Tuning a nanobody against a Cro/C1-type helix-turn-helix domain

The target is a Cro/C1-type helix-turn-helix domain from Peptostreptococcaceae, possibly one part of a larger protein. The binder is a nanobody.

Target sequence: MNLNLLKRTRMYKGYQQYEVADGIGLTRQTYNYKENGKSSFNIDELTRIVLFLNLTFNEVNEIFFDNVISK

Starting nanobody: DVQLVESGGGLVQPGGSLRLSCAASGFTISSALMGWFRQAPGKEREFIGAIYVALDMTFYAVSEKGRFTISRDNSKNTLYLQMNSLRPEDTAVYYCAAAERASTRAGDYDYWGQGTLVTVSS

The two are predicted to dock like this:
Amino acid sequence: MNLNLLKRTRMYKGYQQYEVADGIGLTRQTYNYKENGKSSFNIDELTRIVLFLNLTFNEVNEIFFDNVISK
Amino acid sequence: DVQLVESGGGLVQPGGSLRLSCAASGFTISSALMGWFRQAPGKEREFIGAIYVALDMTFYAVSEKGRFTISRDNSKNTLYLQMNSLRPEDTAVYYCAAAERASTRAGDYDYWGQGTLVTVSS
Repeated sequence: MNLNLLKRTRMYKGYQQYEVADGIGLTRQTYNYKENGKSSFNIDELTRIVLFLNLTFNEVNEIFFDNVISK
Repeated sequence: DVQLVESGGGLVQPGGSLRLSCAASGFTISSALMGWFRQAPGKEREFIGAIYVALDMTFYAVSEKGRFTISRDNSKNTLYLQMNSLRPEDTAVYYCAAAERASTRAGDYDYWGQGTLVTVSS
């Protein structure tokens, strides 16, 4: 998972960490830990991030799967 | 307990097709990232593709584009790999896997099946 790209994408879409944390049901501290690689997001948290940030297929591919080919 | 059981492997001629199944129990695939890997003799496990079931998004390794299709049947809690235009270099043990995080790396998958052997022989 490319956490630096997740961070840049969040910022580009105009969200602070606490806004994403609130939107996906995490504390600010827990979200900060996970975005900085101190702990891992689980699949349910990642699904909520995709829906909250309205990530496209290409953004999911780039952030989550290191830009593999998609259908 | 989580179990993954692959089936459908066997001997097939070059140019042939084969459909592999992965029956899951102990969890619902609709809440998971499900992947297919393969391991040829003497090589490391190679990522084929994955399906993010909750988002209905499917991702493939570049090398496997166009010949392999991942699908699922949520009512049977089963993942499929359709392999077409098979070549001798596709000979490997094929594994399904489940992860709690998104990845293409085998080391990031938490649950594995025992594998099913596919042999493509002229």

The site is largely hydrophobic. The target's helices supply Ile43, Asp44, Leu46, Thr47, Val50, Leu51, Phe57, Val60 and Phe64, and its loops add Asn42, Phe65 and the stretch from Asn67 to Lys71. Numbering runs sequentially along each chain and follows no antibody scheme.

All structures and binding effects here are computed, not measured, and may be mistaken. Each mutant is made from and compared with the template, meaning the best design so far.

1. Q: The binder's Leu33, in CDR1, touches target Ile43 and Phe65, while its Thr58, in CDR2, shares a backbone hydrogen bond with target Lys71. Could Leu33Tyr + Thr58Tyr weaken the interaction? A: Yes, it is predicted to weaken it greatly. No reliable bound structure emerges. Tyrosine may be too bulky at one position or both, but the two effects cannot be separated here.

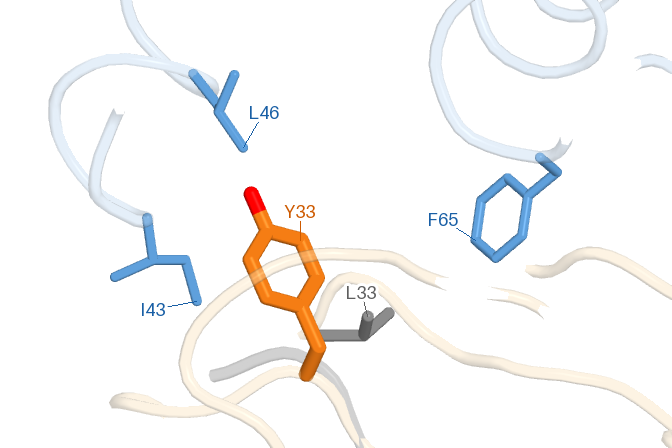
Leu33Tyr beside target Ile43, Leu46 and Phe65, with the old side chain gray, the new one orange and target residues blue. These views use one predicted model apiece and draw its polar contacts as dashes; the text counts only contacts that most of the models share.

2. Q: Glu100, in the binder's CDR3, hydrogen-bonds to target Ile43, backbone to backbone. Does the Glu100Arg mutant retain less affinity than the template? A: No, its predicted affinity is about the same, and the template stands. Arginine keeps the bond, which needs only main-chain atoms. That probably explains why reversing the charge matters so little.

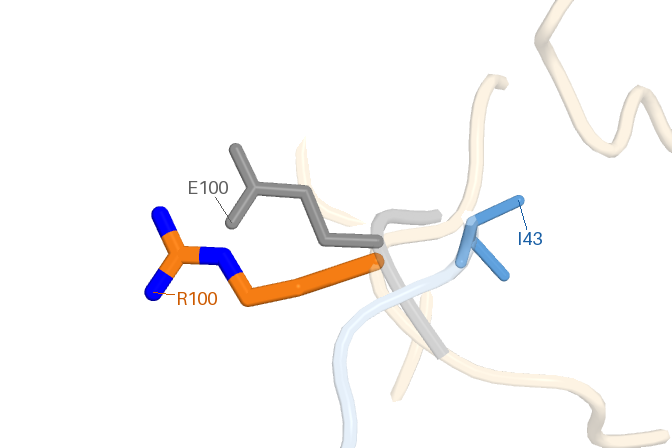
Glu100Arg beside target Ile43.

3. Q: The binder's Phe59, in CDR2, lies against target Phe57, Val60, Asn61, Phe65, Val68 and Ser70. Does the nanobody bind better with Phe59Asn? A: No, it is expected to bind far worse. The mutant cannot be placed on the target with confidence. A small polar amide is probably a poor substitute for an aromatic ring on such a greasy patch.

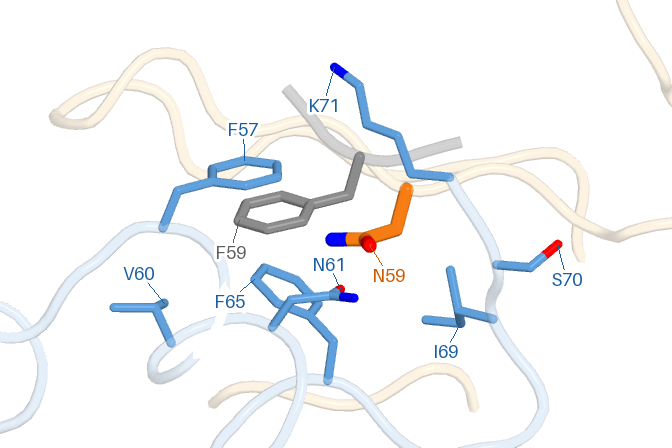
Phe59Asn among target Phe57, Val60, Asn61, Phe65, Ile69, Ser70 and Lys71.

4. Q: The binder's Leu33 rests against target Ile43 and Phe65. Could Leu33Phe weaken the interaction? A: Yes, the modelled loss is large. The bound arrangement is too uncertain to inspect. Since phenylalanine is also hydrophobic, the likely trouble is the size and shape of its ring, which could apply to tyrosine here too.

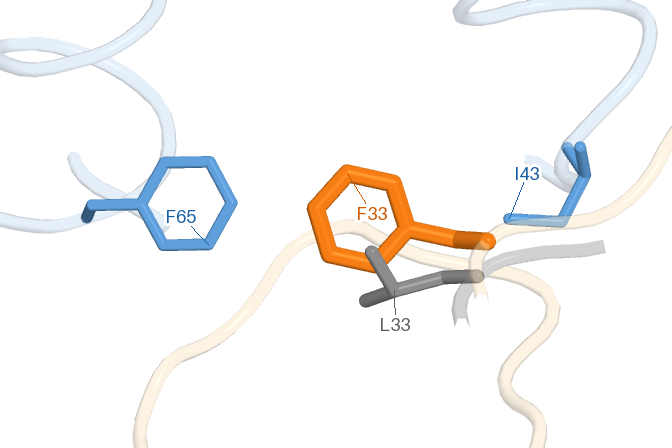
Leu33Phe beside target Ile43 and Phe65.

5. Q: The binder's Phe59 covers the patch around target Phe57 and Val60, and its Thr104, in CDR3, meets target Phe65 and Val68. Does Phe59Met + Thr104Pro retain less affinity than the template? A: Yes, it is predicted to retain less. Pro104 keeps threonine's partners. Met59 holds target Phe57 and Phe65 and reaches Ile69, but loses Val60, Asn61, Val68 and Ser70. In the binder's framework, Phe47 gains target Ile69, while Tyr60 moves its backbone bond from Ile69 to Ser70. Flexible methionine may cover the patch less well than a ring, though proline could share the blame.

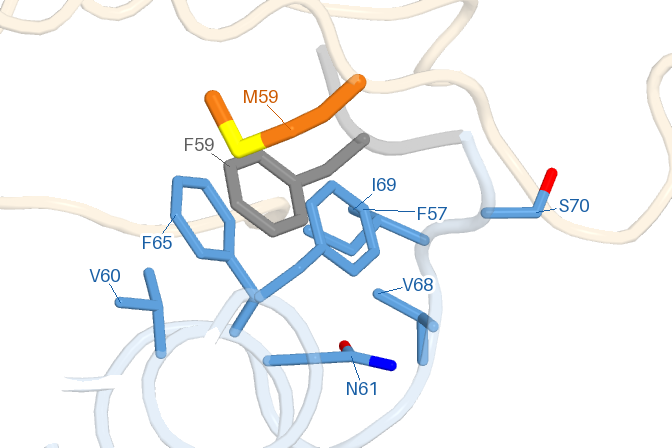
Phe59Met among target Phe57, Val60, Asn61, Phe65, Val68, Ile69 and Ser70.

6. Q: In the binder's CDR2, Leu55 touches target Thr47 and Val50, and Phe59 sits on the patch around target Phe57 and Phe65. Does the nanobody bind better with Leu55Asn + Phe59Tyr? A: No, computed binding is far worse. There is no trustworthy complex to examine. Both substitutions bring polar groups to mostly nonpolar surfaces, where shedding water can be costly, so either might be responsible.

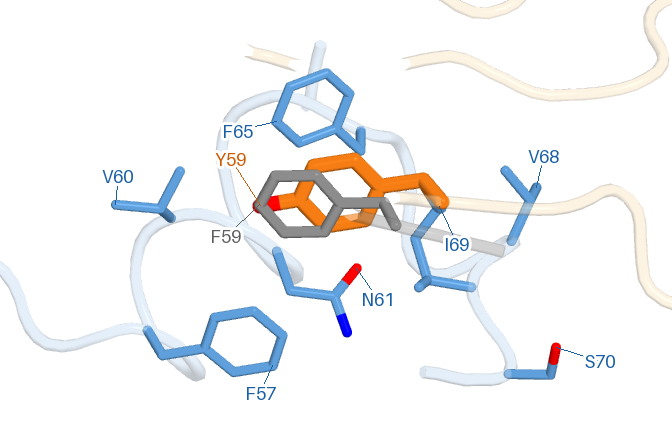
Phe59Tyr among target Phe57, Val60, Asn61, Phe65, Val68, Ile69 and Ser70.

7. Q: The binder's Tyr52, in CDR2, contacts target Ile43, Thr47, Phe64 and Phe65, with hydrogen bonds to the Thr47 side chain and the backbones of Ile43 and Thr47. Could Tyr52Trp weaken the interaction? A: Unlikely; it is predicted to strengthen it greatly, and this mutant becomes the template. Tryptophan gives up the backbone bonds but keeps the other contacts and adds target Leu46 and Val60. Its larger ring probably fills this hydrophobic hollow well enough to outweigh the lost bonds.

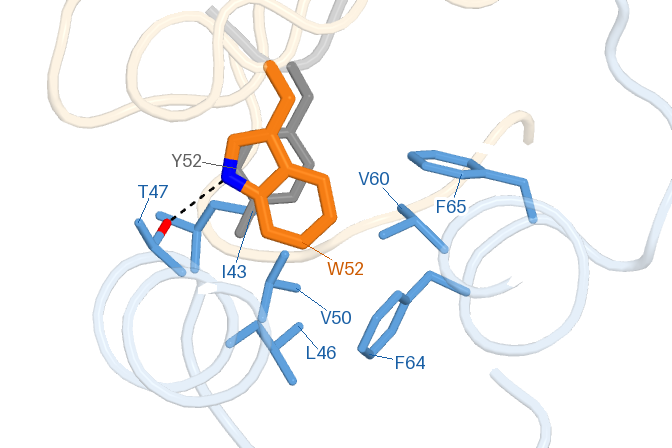
Tyr52Trp among target Ile43, Leu46, Thr47, Val50, Val60, Phe64 and Phe65.

8. Q: Tyr109, in the binder's CDR3, has no lasting contact with the target. Does the Tyr109Phe mutant retain less affinity than the template? A: No, it is predicted to hold more, and Phe109 is carried forward. The new residue also stays off the target, but the binder's Trp52 now reaches target Val50. Removing the hydroxyl may act indirectly, perhaps by changing how the loops settle.

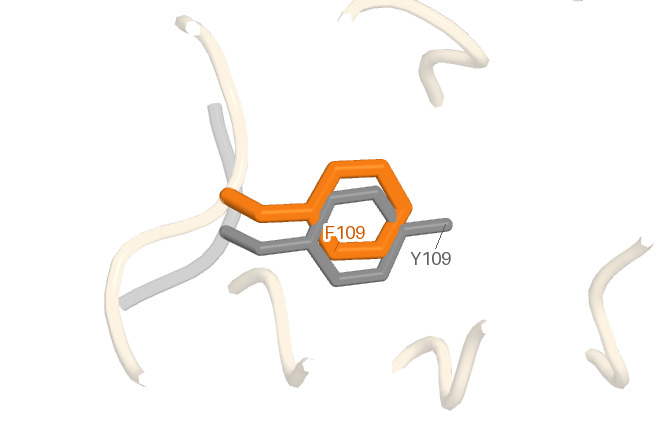
Tyr109Phe, with no target residue near enough to show.

9. Q: Arg105, also in CDR3, makes no persistent target contact. Does the nanobody bind better with Arg105Ser? A: No, it is expected to bind worse, so arginine stays. Serine finds no partner on the target either, and the binder's Trp52 loses target Val50. Arginine may help support the binding surface from a distance.

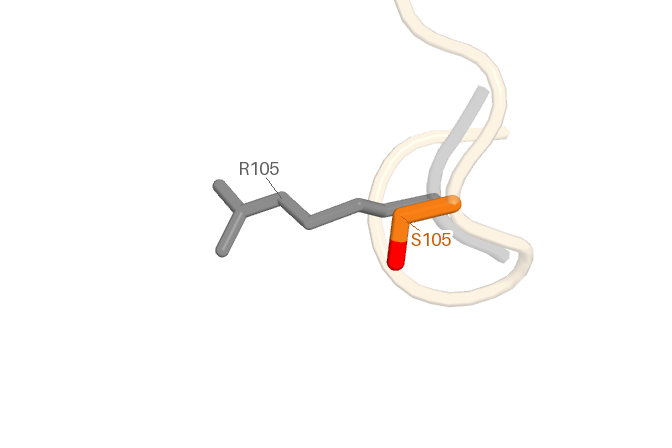
Arg105Ser, with no target residue close enough to draw.

10. Q: The binder's Ser31, in CDR1, only grazes target Ile43 and Asp44, and its Glu100 bonds to the Ile43 backbone. Could Ser31Asp + Glu100Arg weaken the interaction? A: Unlikely; modelled binding stays similar, and neither substitution is kept. Arg100 preserves the backbone bond, while Asp31 puts a negative charge near target Asp44. Any repulsion may be softened by water or offset by the arginine.

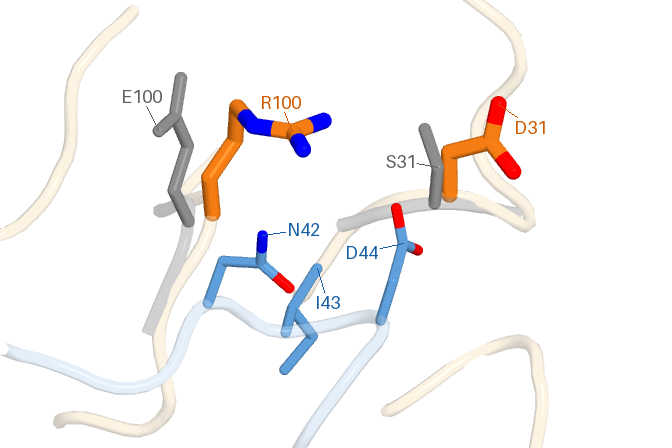
Ser31Asp + Glu100Arg beside target Asn42, Ile43 and Asp44.

11. Q: The binder's Glu100 holds target Ile43 through its main chain. Does the Glu100Leu mutant retain less affinity than the template? A: Yes, its computed affinity is lower. The backbone bond survives, so the contacts do not explain the drop. Since arginine is tolerated, this position may prefer a long, polar side chain that sits comfortably in water.

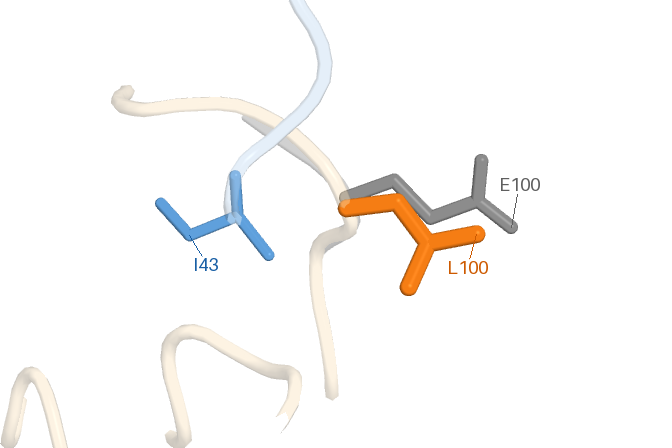
Glu100Leu beside target Ile43.

12. Q: In the current template, the binder's Leu33 leans on target Phe65. Does the nanobody bind better with Leu33Ile? A: No, it is predicted to bind worse. Isoleucine touches both target Phe65 and Ile43, but the binder's Trp52 loses its own contact with Ile43. Branching closer to the backbone may disturb the fit of the tryptophan.

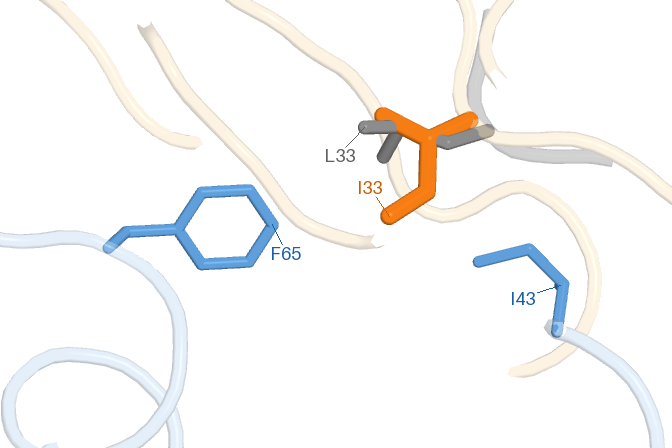
Leu33Ile beside target Ile43 and Phe65.

13. Q: The binder's Ala32, in CDR1, brushes target Ile43, and its Thr58 now only skims target Phe57. Could Ala32Phe + Thr58Pro weaken the interaction? A: Unlikely; the pair is expected to strengthen it, and both enter the template. The contacts offer no explanation. Phe32 still just brushes Ile43, Pro58 has no stable partner, and the binder's Met57 and Ala102 lose target Val60 and Phe64, respectively. Proline might stiffen CDR2 in a useful shape, but this mutant alone cannot assign the credit.

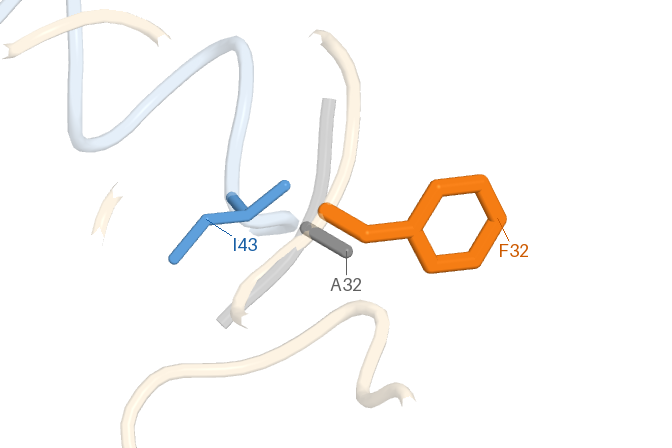
Ala32Phe beside target Ile43.

14. Q: Ala106, in the binder's CDR3, has no regular contact with the target. Does the Ala106Pro mutant retain less affinity than the template? A: No, it is predicted to retain about the same, and the template is unchanged. Proline does not engage the target either, and the loop seems to accept its rigidity without benefit.

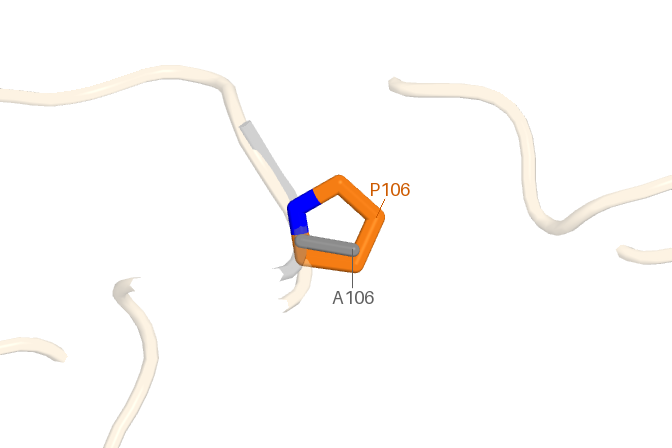
Ala106Pro, with no target residue near enough to appear.

15. Q: The binder's Trp52 nestles among target Ile43, Leu46, Thr47, Val50, Phe64 and Phe65, and hydrogen-bonds to Thr47. Does the nanobody bind better with Trp52His? A: No, modelled binding is far worse. Histidine keeps the hydrogen bond but touches only Ile43 and Thr47. Target Phe65 gains the binder's Leu33 and loses its Thr104, and the backbone bond between binder Val62 and target Val68 disappears. The smaller, more polar ring probably leaves the hollow underfilled.

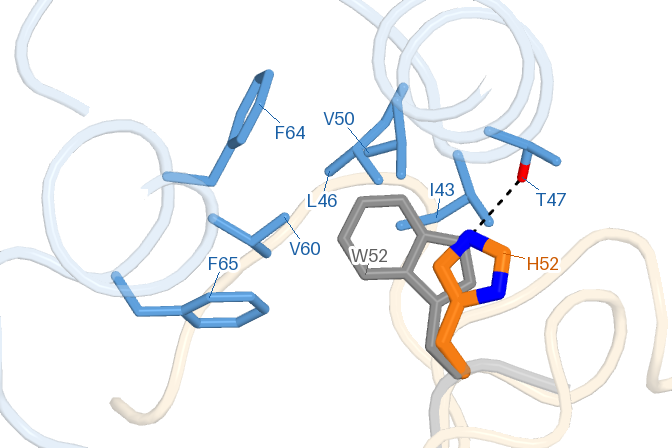
Trp52His among target Ile43, Leu46, Thr47, Val50, Val60, Phe64 and Phe65.

16. Q: The binder's Phe32 makes only glancing contact with target Ile43. Could Phe32Ala weaken the interaction? A: Unlikely; predicted binding stays similar, and the template keeps Phe32. Alanine touches Ile43 just as lightly, and the binder's Met57 regains target Val60. Because the ring seems dispensable, the gain from Ala32Phe + Thr58Pro probably comes from the proline.

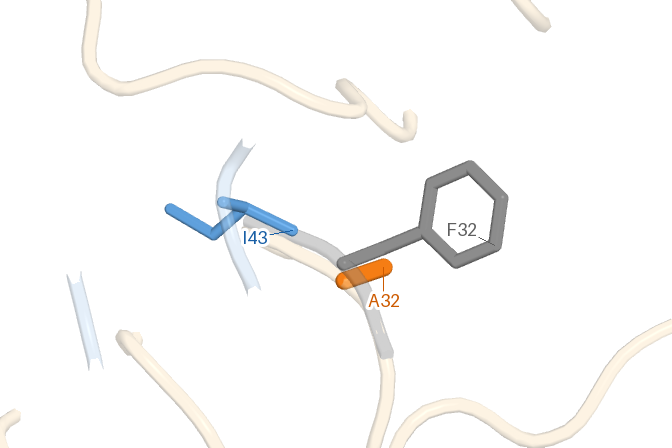
Phe32Ala beside target Ile43.

The best design overall is mutant 13, which carries Ala32Phe + Tyr52Trp + Thr58Pro + Tyr109Phe. It is predicted to bind far better than the starting nanobody, and its interface is modelled with confidence.

Final nanobody: DVQLVESGGGLVQPGGSLRLSCAASGFTISSFLMGWFRQAPGKEREFIGAIWVALDMPFYAVSEKGRFTISRDNSKNTLYLQMNSLRPEDTAVYYCAAAERASTRAGDFDYWGQGTLVTVSS

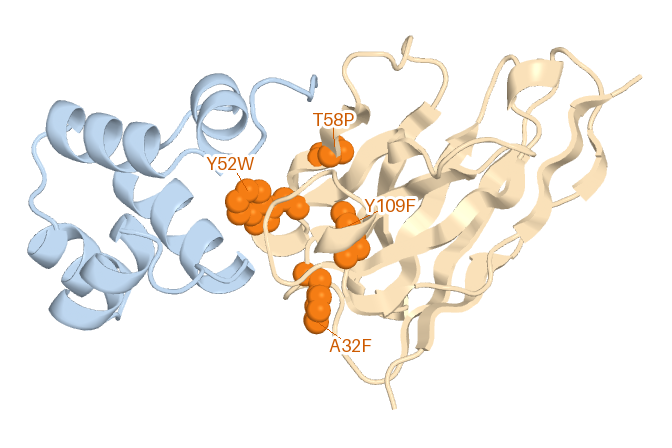
The final complex, with the target pale blue, the binder pale orange and the side chains that differ from the start as orange spheres.

For this target, the predictions favor a hydrophobic binding face built around CDR2. Binder position 52 does best with tryptophan, whose broad ring spans target Ile43, Leu46, Val50, Phe64 and Phe65 and hydrogen-bonds to Thr47. Position 59 favors phenylalanine, set against target Phe57, Phe65 and Ile69, and the binder's Leu55 and Met57 extend the nonpolar surface. Around this core, binder Tyr60, Val62 and Glu100 form backbone hydrogen bonds with target Ser70, Val68 and Ile43, respectively.

The predictions also favor leucine at binder position 33, a long charged side chain of either sign at 100, and several residues with no direct hold on the target: Phe109, Arg105 and probably Pro58. They argue against aromatic rings or isoleucine at 33, leucine at 100, serine at 105, and smaller, more polar side chains at 52 or 59.